Designing a nanobody against a Fic-like domain protein

The target is a Fic-like C-terminal domain-containing protein from the FCB group of bacteria.

Target sequence: MNGSQSNTRQASDKYPTSSPFILSLILIIGGQQRSTKDLLVAMNLKDRENFMEKYLSPAIREGFIAMLYPDSLRHPRQKYLLTPKGLAIYNSKHEVPFSK

Starting nanobody: QVQLVESGGGSVQAGGSLRLSCAASGSTSSIKTMAWFRQAPGKGREGVAVISGGIYYADAVKGRFTISQDNAKNTLYLQMNSLKPEDTAMYYCAATVLPLPRPLVYYSELYLYWGQGTQVTVSS

The predicted pose of the binder on its target:
Amino acid sequence: MNGSQSNTRQASDKYPTSSPFILSLILIIGGQQRSTKDLLVAMNLKDRENFMEKYLSPAIREGFIAMLYPDSLRHPRQKYLLTPKGLAIYNSKHEVPFSK
Amino acid sequence: QVQLVESGGGSVQAGGSLRLSCAASGSTSSIKTMAWFRQAPGKGREGVAVISGGIYYADAVKGRFTISQDNAKNTLYLQMNSLKPEDTAMYYCAATVLPLPRPLVYYSELYLYWGQGTQVTVSS
């Protein structure tokens, strides 16, 4: 037997997104509105282009995250927040304890 | 593309020590975070220790467990000292391509690769 774990197989398969990048961003935003700078700090990421390409753009394209100012891409106070679709995933997550 | 194989589990009396190893093979250069999780009978899976830019421990194991990594061997270790009966669990090695920040290191859903587990049993 190859030791398959039936309850934790393929974390991406358990999310509507199928992307751990998008899921991680959803979990960090939650019910807040966050700028790109705040998200980079909160996620401990340094590469802005990689963040936009692998995290933010896909999350917006798939409908989980919206811009606070959708008509002004370069708005000086632009922030990102979860859509109702993104919030549904956020609210459905089991709490993951550090320890019991 | 990544395979993780744990070893080093076993039975020990309370107060004893064990050292777990996790050998990683395959496309390991893409791995940014490695961790140990555990699952006790009748309980959910929980994070134990994580290397992701920094080193993080669950409160229950701080000061007793030490996570380390041998870069040359693609091997992750967990040194477990002062073991208690409540440490009895199946221990899993896990890895992901994401560099996870502290709030996310214990979300098992973010880990892409998992070993089969190694049993640790601590008797009183």
């Amino acid at each position: 037997m190859n030791g398959s774990q039936s309850n934790t197989r393929q974390a991406s398969d358990k999310y509507p997104t199928s992307s751990p990048f998008i899921l991680s961003l959803i979990l960090i935003i939650g019910g807040q509105q966050r700028s790109t700078k705040d998200l980079l700090v909160a996620m401990n990421l340094k590469d802005r282009e990689n963040f936009m390409e692998k995290y933010l753009s896909p999350a917006i394209r798939e409908g989980f995250i919206a811009m606070l100012y959708p008509d002004s891409l370069r708005h000086p106070r632009q922030k990102y927040l979860l859509t109702p679709k993104g919030l549904a995933i956020y609210n459905s997550k089991h709490e993951v304890p550090f320890s019991k | 593309q990544v395979q993780l194989v744990e070893s080093g589990g076993g039975s020990v009396q309370a107060g004893g020590s064990l050292r777990l190893s996790c050998a990683a093979s395959g496309s390991t250069s893409s791995i940014k975070t490695m961790a140990w999780f555990r699952q006790a009978p009748g309980k959910g899976r929980e994070g134990v220790a994580v290397i992701s830019g920094g080193i993080y421990y669950a409160d229950a194991v701080k000061g007793r467990f030490t996570i380390s990594q041998d870069n040359a061997k693609n091997t992750l270790y967990l040194q477990m000292n002062s073991l208690k009966p409540e440490d009895t669990a199946m221990y899993y090695c896990a890895a992901t391509v994401l560099p996870l920040p502290r709030p996310l290191v214990y979300y098992s859903e973010l880990y892409l690769y998992w070993g089969q587990g190694t049993q640790v049993t601590v008797s009183s």

The site on the target comprises helical residues P20, F21, L23, S24, L27, I28, A42, M43, Y55, K93 and H94, and loop residues N44 and L45. The nanobody meets this largely nonpolar surface with its third binding loop, CDR3, where all changes lie unless stated otherwise. Numbering runs sequentially along each chain.

Each trial alters the template, meaning the best design so far, and is compared with it. Nothing here is measured in an assay: all structures and effects on binding are a model's predictions.

Problem 1. What follows from P to S at position 99 together with L to R at position 110?

Solution. Predicted affinity is far lower, and the template stays. Binder L110 rests against target P20, L23 and S24, while P99 only grazes target M43, L45 and Y55. The variant cannot be placed reliably. Burying a charge at 110 is a plausible cause, but the two changes are not separated.

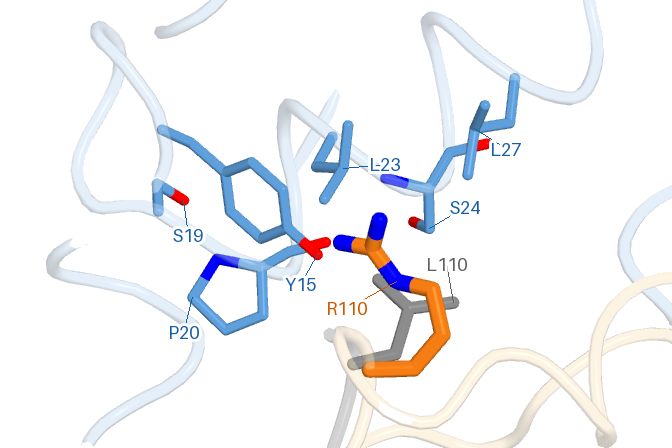
L to R at position 110, overlaid on the template's pose near target P20, L23 and S24, with the old side chain gray, the new one orange and target residues blue. Here and below, any dashes link polar atoms that lie close in one sampled model; the description keeps to bonds found in a majority of the models.

Problem 2. How does L to Y at position 110 fare?

Solution. It is far inferior by the score and is dropped. Leucine's fit against target P20, L23 and S24 gives way to an uncertain pose. Tyrosine is uncharged, so its bulky ring or polar hydroxyl may be what suits this spot poorly.

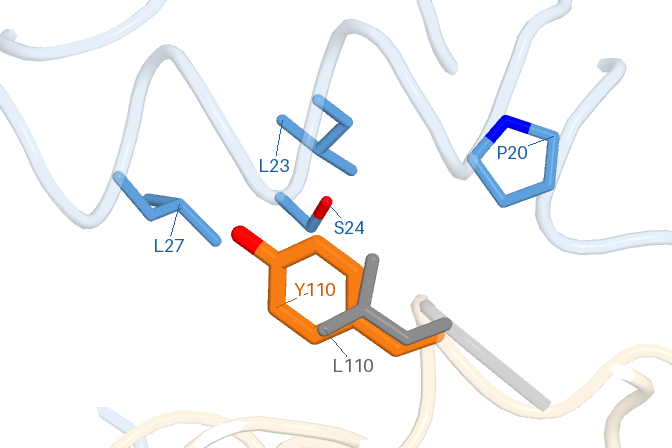
L to Y at position 110, overlaid on the template's pose near target P20, L23, S24 and L27.

Problem 3. What does Y to R at position 111 do?

Solution. Predicted binding is greatly reduced, so tyrosine stays. Binder Y111 has no lasting contact with the target, yet the arginine variant finds no dependable pose. The contacts do not explain this; the ring may help support the loop.

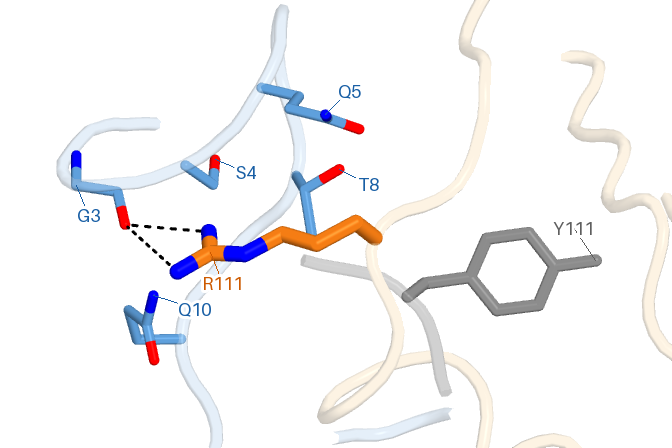
Y to R at position 111, with target Q5, T8 and Q10.

Problem 4. What is the effect of L to M at position 112?

Solution. Predicted affinity is higher, and this becomes the template. Both side chains lie against target P20, though the pose shifts. Unbranched, flexible methionine may settle more easily on the proline ring, but no new contact accounts for the gain.

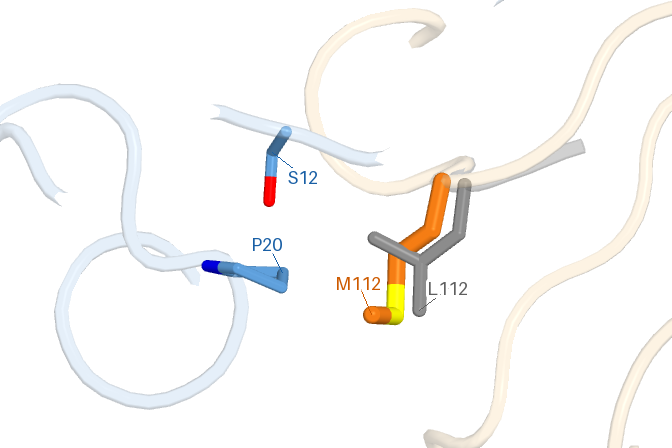
L to M at position 112, with target S12 and P20.

Problem 5. What happens with Y to G at position 107 plus Y to R at position 113?

Solution. The modelled interaction gets much weaker, and neither change is kept. Binder Y107 leans on target L27, whereas Y113 has no stable partner on the target. The variant's placement is uncertain. Lost packing, a looser backbone or the new charge could each contribute.

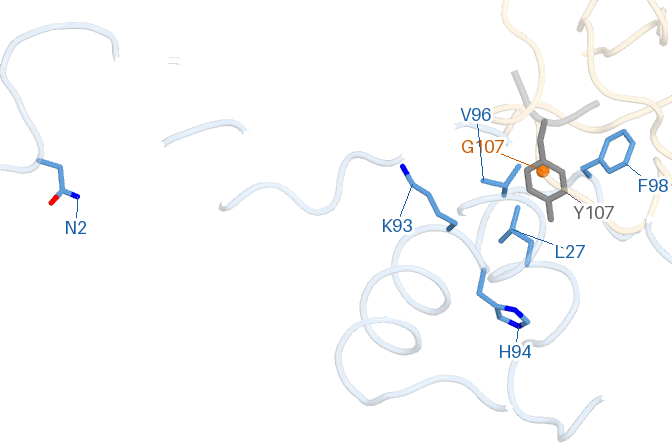
Y to G at position 107, with target L27, K93 and H94.

Problem 6. How does the design respond to L to A at position 110?

Solution. Predicted binding is sharply reduced, leaving the template in place. No convincing pose emerges. Alanine is nonpolar, but its single methyl group probably cannot fill the space leucine occupies between target P20, L23 and S24.

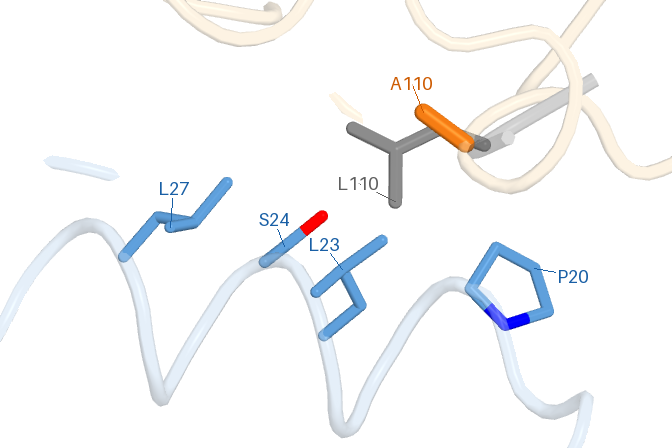
L to A at position 110, with target P20, L23, S24 and L27.

Problem 7. What comes of Y to R at position 107 with L to F at position 110?

Solution. The pair is far inferior by the score and is discarded. In the template these residues cover target L27 and the neighbouring P20, L23 and S24; the variant has no trustworthy pose. Either a charge beside target L27 or a rigid ring at 110 might spoil the fit.

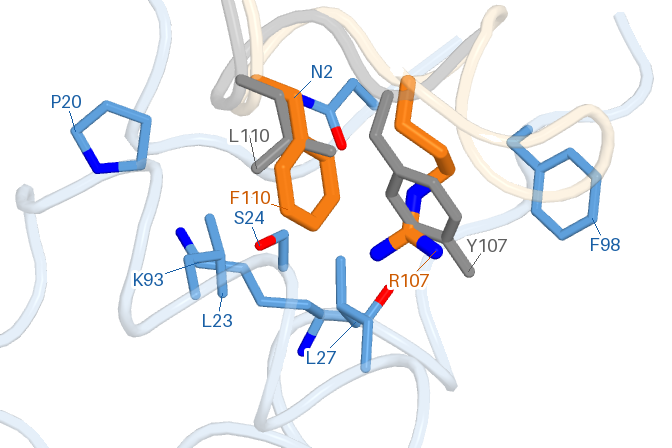
Y to R at position 107 and L to F at position 110, overlaid on the template's pose near target P20, L23 and L27.

Problem 8. What does S to E at position 108 do?

Solution. Predicted binding is essentially unchanged, and the template keeps serine. The pose shifts, but neither residue holds a contact with the target, which may be why the added charge matters little.

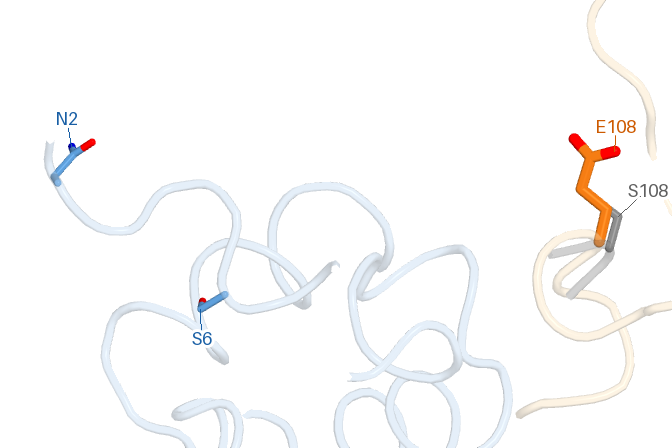
S to E at position 108, with target N2 and S6.

Problem 9. How does P to G at position 101 fare?

Solution. Predicted affinity is much lower, so proline remains. Binder P101 sits against target A42 and M43; with glycine, that contact disappears and the pose moves. Proline probably supplies both a compact nonpolar surface and backbone stiffness, and glycine offers neither.

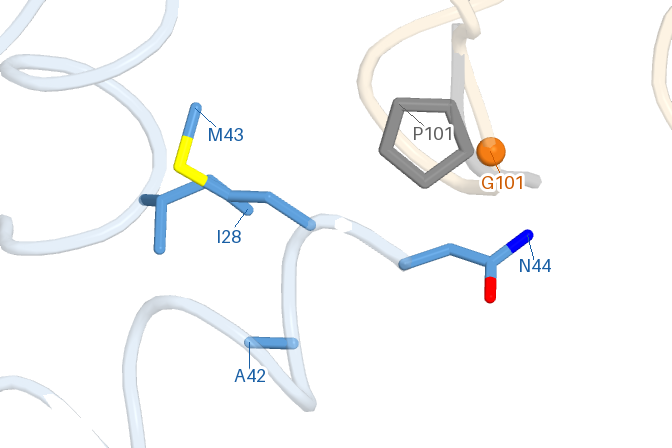
P to G at position 101, with target A42, M43 and N44.

Problem 10. What follows from M to Q at position 112?

Solution. The modelled interaction is about as strong as before, and methionine is retained. Glutamine still meets target P20 in a shifted pose. Both side chains are flexible and similar in length, suggesting that shape matters more here than polarity.

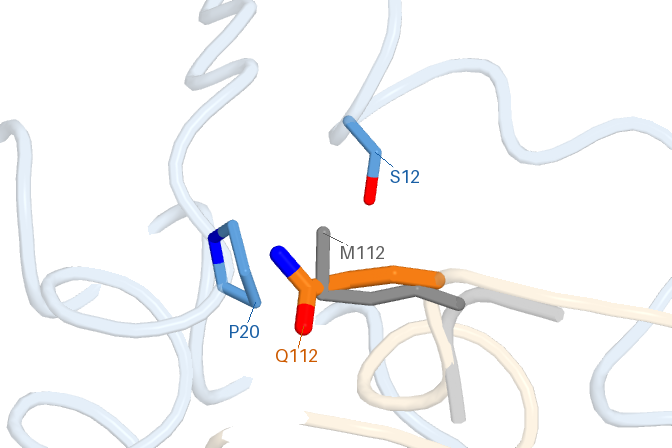
M to Q at position 112, with target S12 and P20.

Problem 11. What is the effect of L to S at position 110?

Solution. Predicted affinity is far lower, and the change is rejected. The variant cannot be positioned with confidence. Small, polar serine presumably fails to replace leucine's cover of target P20, L23 and S24. With the tyrosine and alanine results, this points to a need for a medium-sized nonpolar side chain.

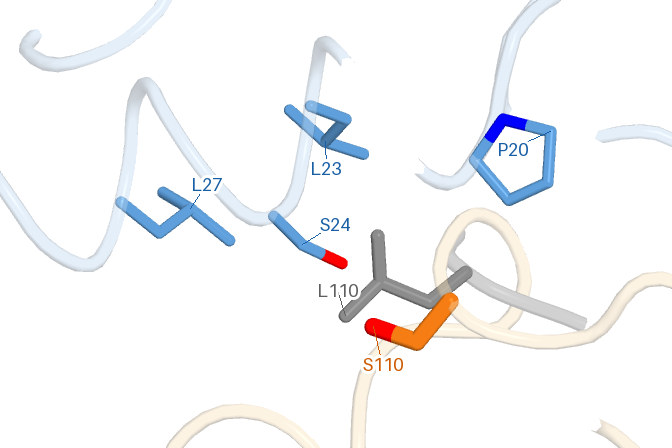
L to S at position 110, with target P20, L23, S24 and L27.

Problem 12. What happens with L to R at position 98?

Solution. The modelled interaction gets far weaker, so the template stands. Binder L98 nestles against target P20 and F21, and the arginine variant has no reliable pose. Those nonpolar rings probably offer too little compensation for stripping water from a charged group.

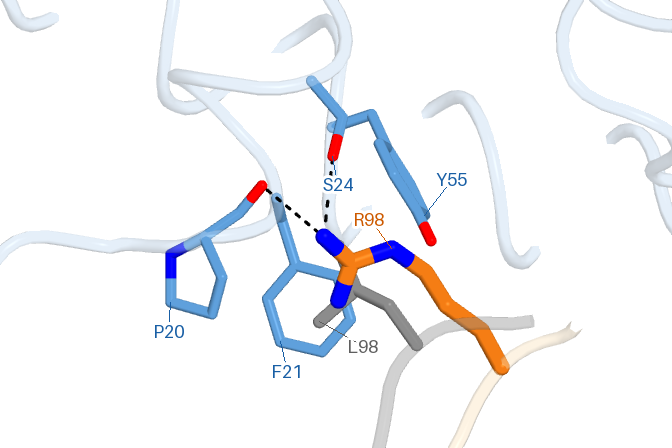
L to R at position 98, with target P20, F21 and Y55.

Problem 13. What results from L to Y at position 98 plus P to I at position 101?

Solution. Predicted binding is greatly reduced, and both changes are dropped. Binder L98 touches target P20 and F21, and P101 touches target A42 and M43, but their replacements cannot be placed with confidence. Tyrosine may crowd its neighbours, or isoleucine may alter the loop's bend.

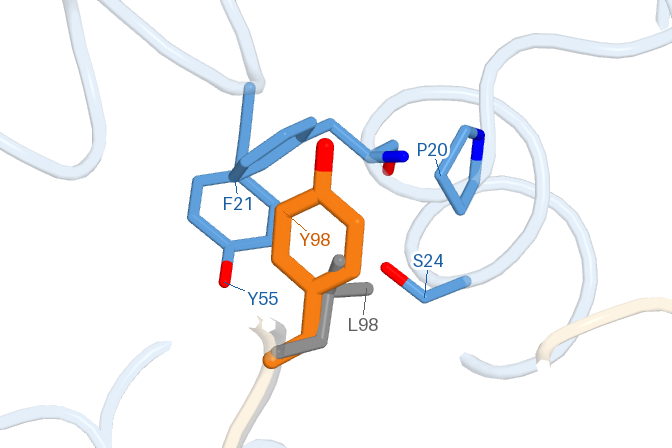
L to Y at position 98, overlaid on the template's pose near target P20, F21 and Y55.

Problem 14. How does E to F at position 109 fare?

Solution. It is inferior by the score, so glutamate stays. Binder E109 forms a salt bridge with target K93. Phenylalanine instead presses against target Y15, L23, L27 and K93, and in the shifted pose binder Y107 gains a hydrogen bond to the backbone of target H94. The added contacts apparently do not repay the loss of the charge pair.

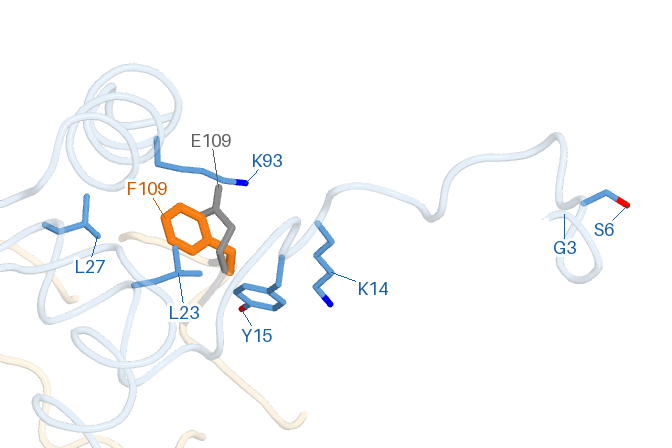
E to F at position 109, with target Y15, L23, L27 and K93.

Problem 15. What comes of L to M at position 98 with S to E at position 108?

Solution. Predicted binding is improved, and both changes enter the template. Binder M98 keeps leucine's contacts with target P20 and F21 and also reaches Y55. The pose shifts, bringing binder M112 against target F21, while position 108 still makes no lasting contact. Since the change at 108 alone is neutral in trial 8, the gain probably comes from methionine's longer nonpolar reach.

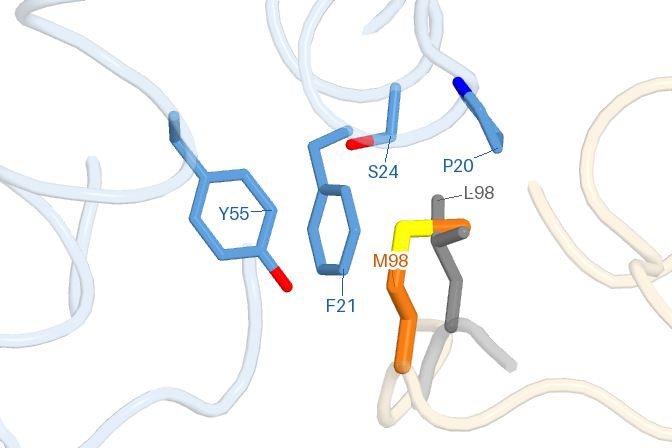
L to M at position 98, with target P20, F21 and Y55.

Problem 16. What follows from G to K at position 53, in CDR2, together with Y to F at position 106?

Solution. The modelled interaction gets stronger, and both changes are carried forward. Binder K53 lies against target N44, where glycine had no regular contact. In the adjusted pose, binder P99 and L100 form backbone hydrogen bonds to N44, and P99 also rests against it. Position 106 loses a hydroxyl but has no steady contact just before or after the change. The network around N44, whose amide suits hydrogen bonding, may explain the gain, though neither change is tested alone.

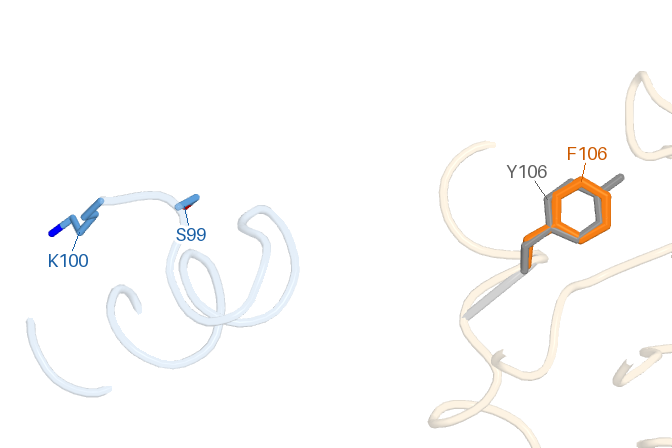
Y to F at position 106, with target S99 and K100.

Problem 17. What happens with K to S at position 53 plus P to F at position 101?

Solution. Predicted affinity is much lower, and the template holds. Binder S53 only brushes target N44, while F101 keeps proline's contacts with target A42 and M43 and adds I28. The pose moves, both backbone hydrogen bonds to N44 vanish, and binder L104 leaves target S24. The shorter residue at 53, the loss of proline, or both may displace the loop.

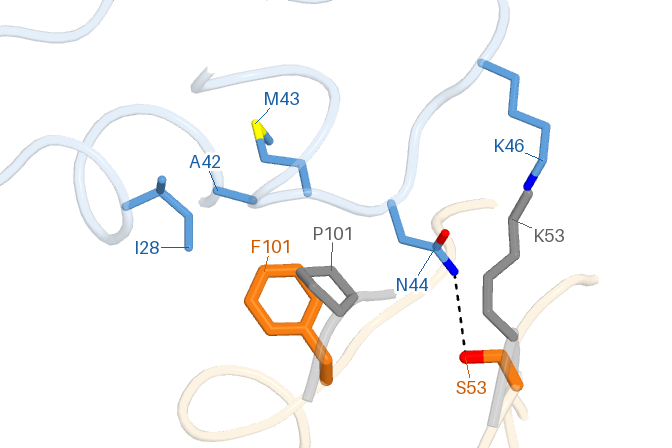
K to S at position 53 and P to F at position 101, with target I28, A42, M43 and N44.

Problem 18. What results from M to S at position 98 with L to W at position 104?

Solution. This variant is far inferior by the score and is set aside. Binder M98 spans target P20, F21 and Y55, and L104 fits against target S24, L27 and I28; after the changes, no pose is dependable. Serine may leave a gap, and tryptophan may be too large.

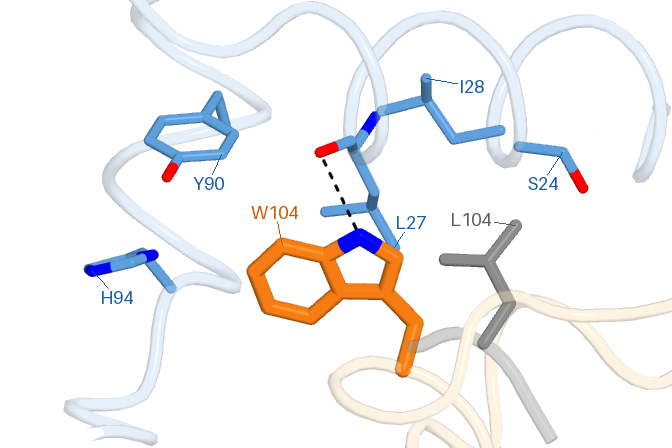
L to W at position 104, with target S24, L27 and I28.

Problem 19. What is the effect of P to G at position 101 together with L to I at position 110?

Solution. Predicted binding is severely reduced, and neither change is kept. The template's contacts with target A42 and M43, and with P20, L23 and S24, give way to an uncertain pose. Glycine at 101 is already very costly alone in trial 9, so this says little about isoleucine.

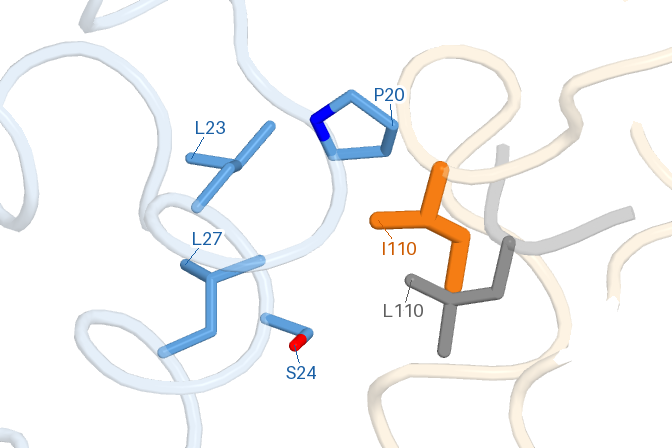
L to I at position 110, with target P20, L23, S24 and L27.

The best design is the one from trial 16, with a confidently modelled interface and far higher predicted affinity than the start. It carries G to K at position 53, L to M at position 98, Y to F at position 106, S to E at position 108 and L to M at position 112.

Final nanobody: QVQLVESGGGSVQAGGSLRLSCAASGSTSSIKTMAWFRQAPGKGREGVAVISKGIYYADAVKGRFTISQDNAKNTLYLQMNSLKPEDTAMYYCAATVMPLPRPLVFYEELYMYWGQGTQVTVSS

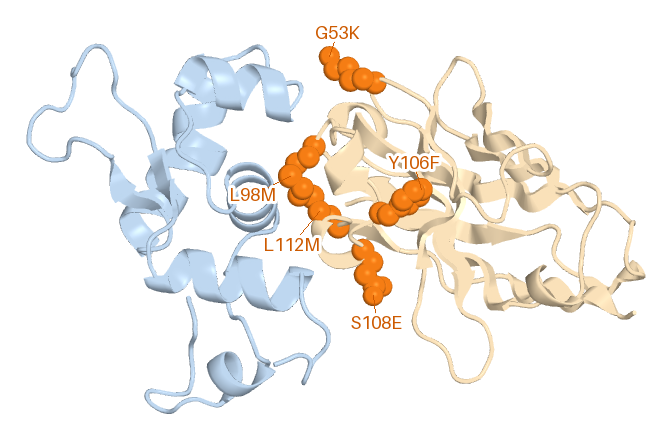
The whole final complex, with the target pale blue, the binder pale orange and side chains that differ from the start as orange spheres.

Against this target, the predictions favor a CDR3 that covers the nonpolar surface from target P20 to I28 with closely fitted side chains. That means leucine at binder position 110, methionine at 98, and a flexible residue such as methionine or glutamine at 112. Binder V97, L104 and Y107 complete the cover, though none is varied alone.

Around that core, they favor binder P101 against target A42 and M43, binder E109 paired with target K93, and tyrosine kept at 111. Lysine at 53, introduced with phenylalanine at 106, accompanies backbone hydrogen bonds to target N44, while position 108 accepts serine or glutamate. They disfavor arginine at 98 or 111, glycine at 101, a small residue or tyrosine at 110, and trading the salt bridge at 109 for more nonpolar contact.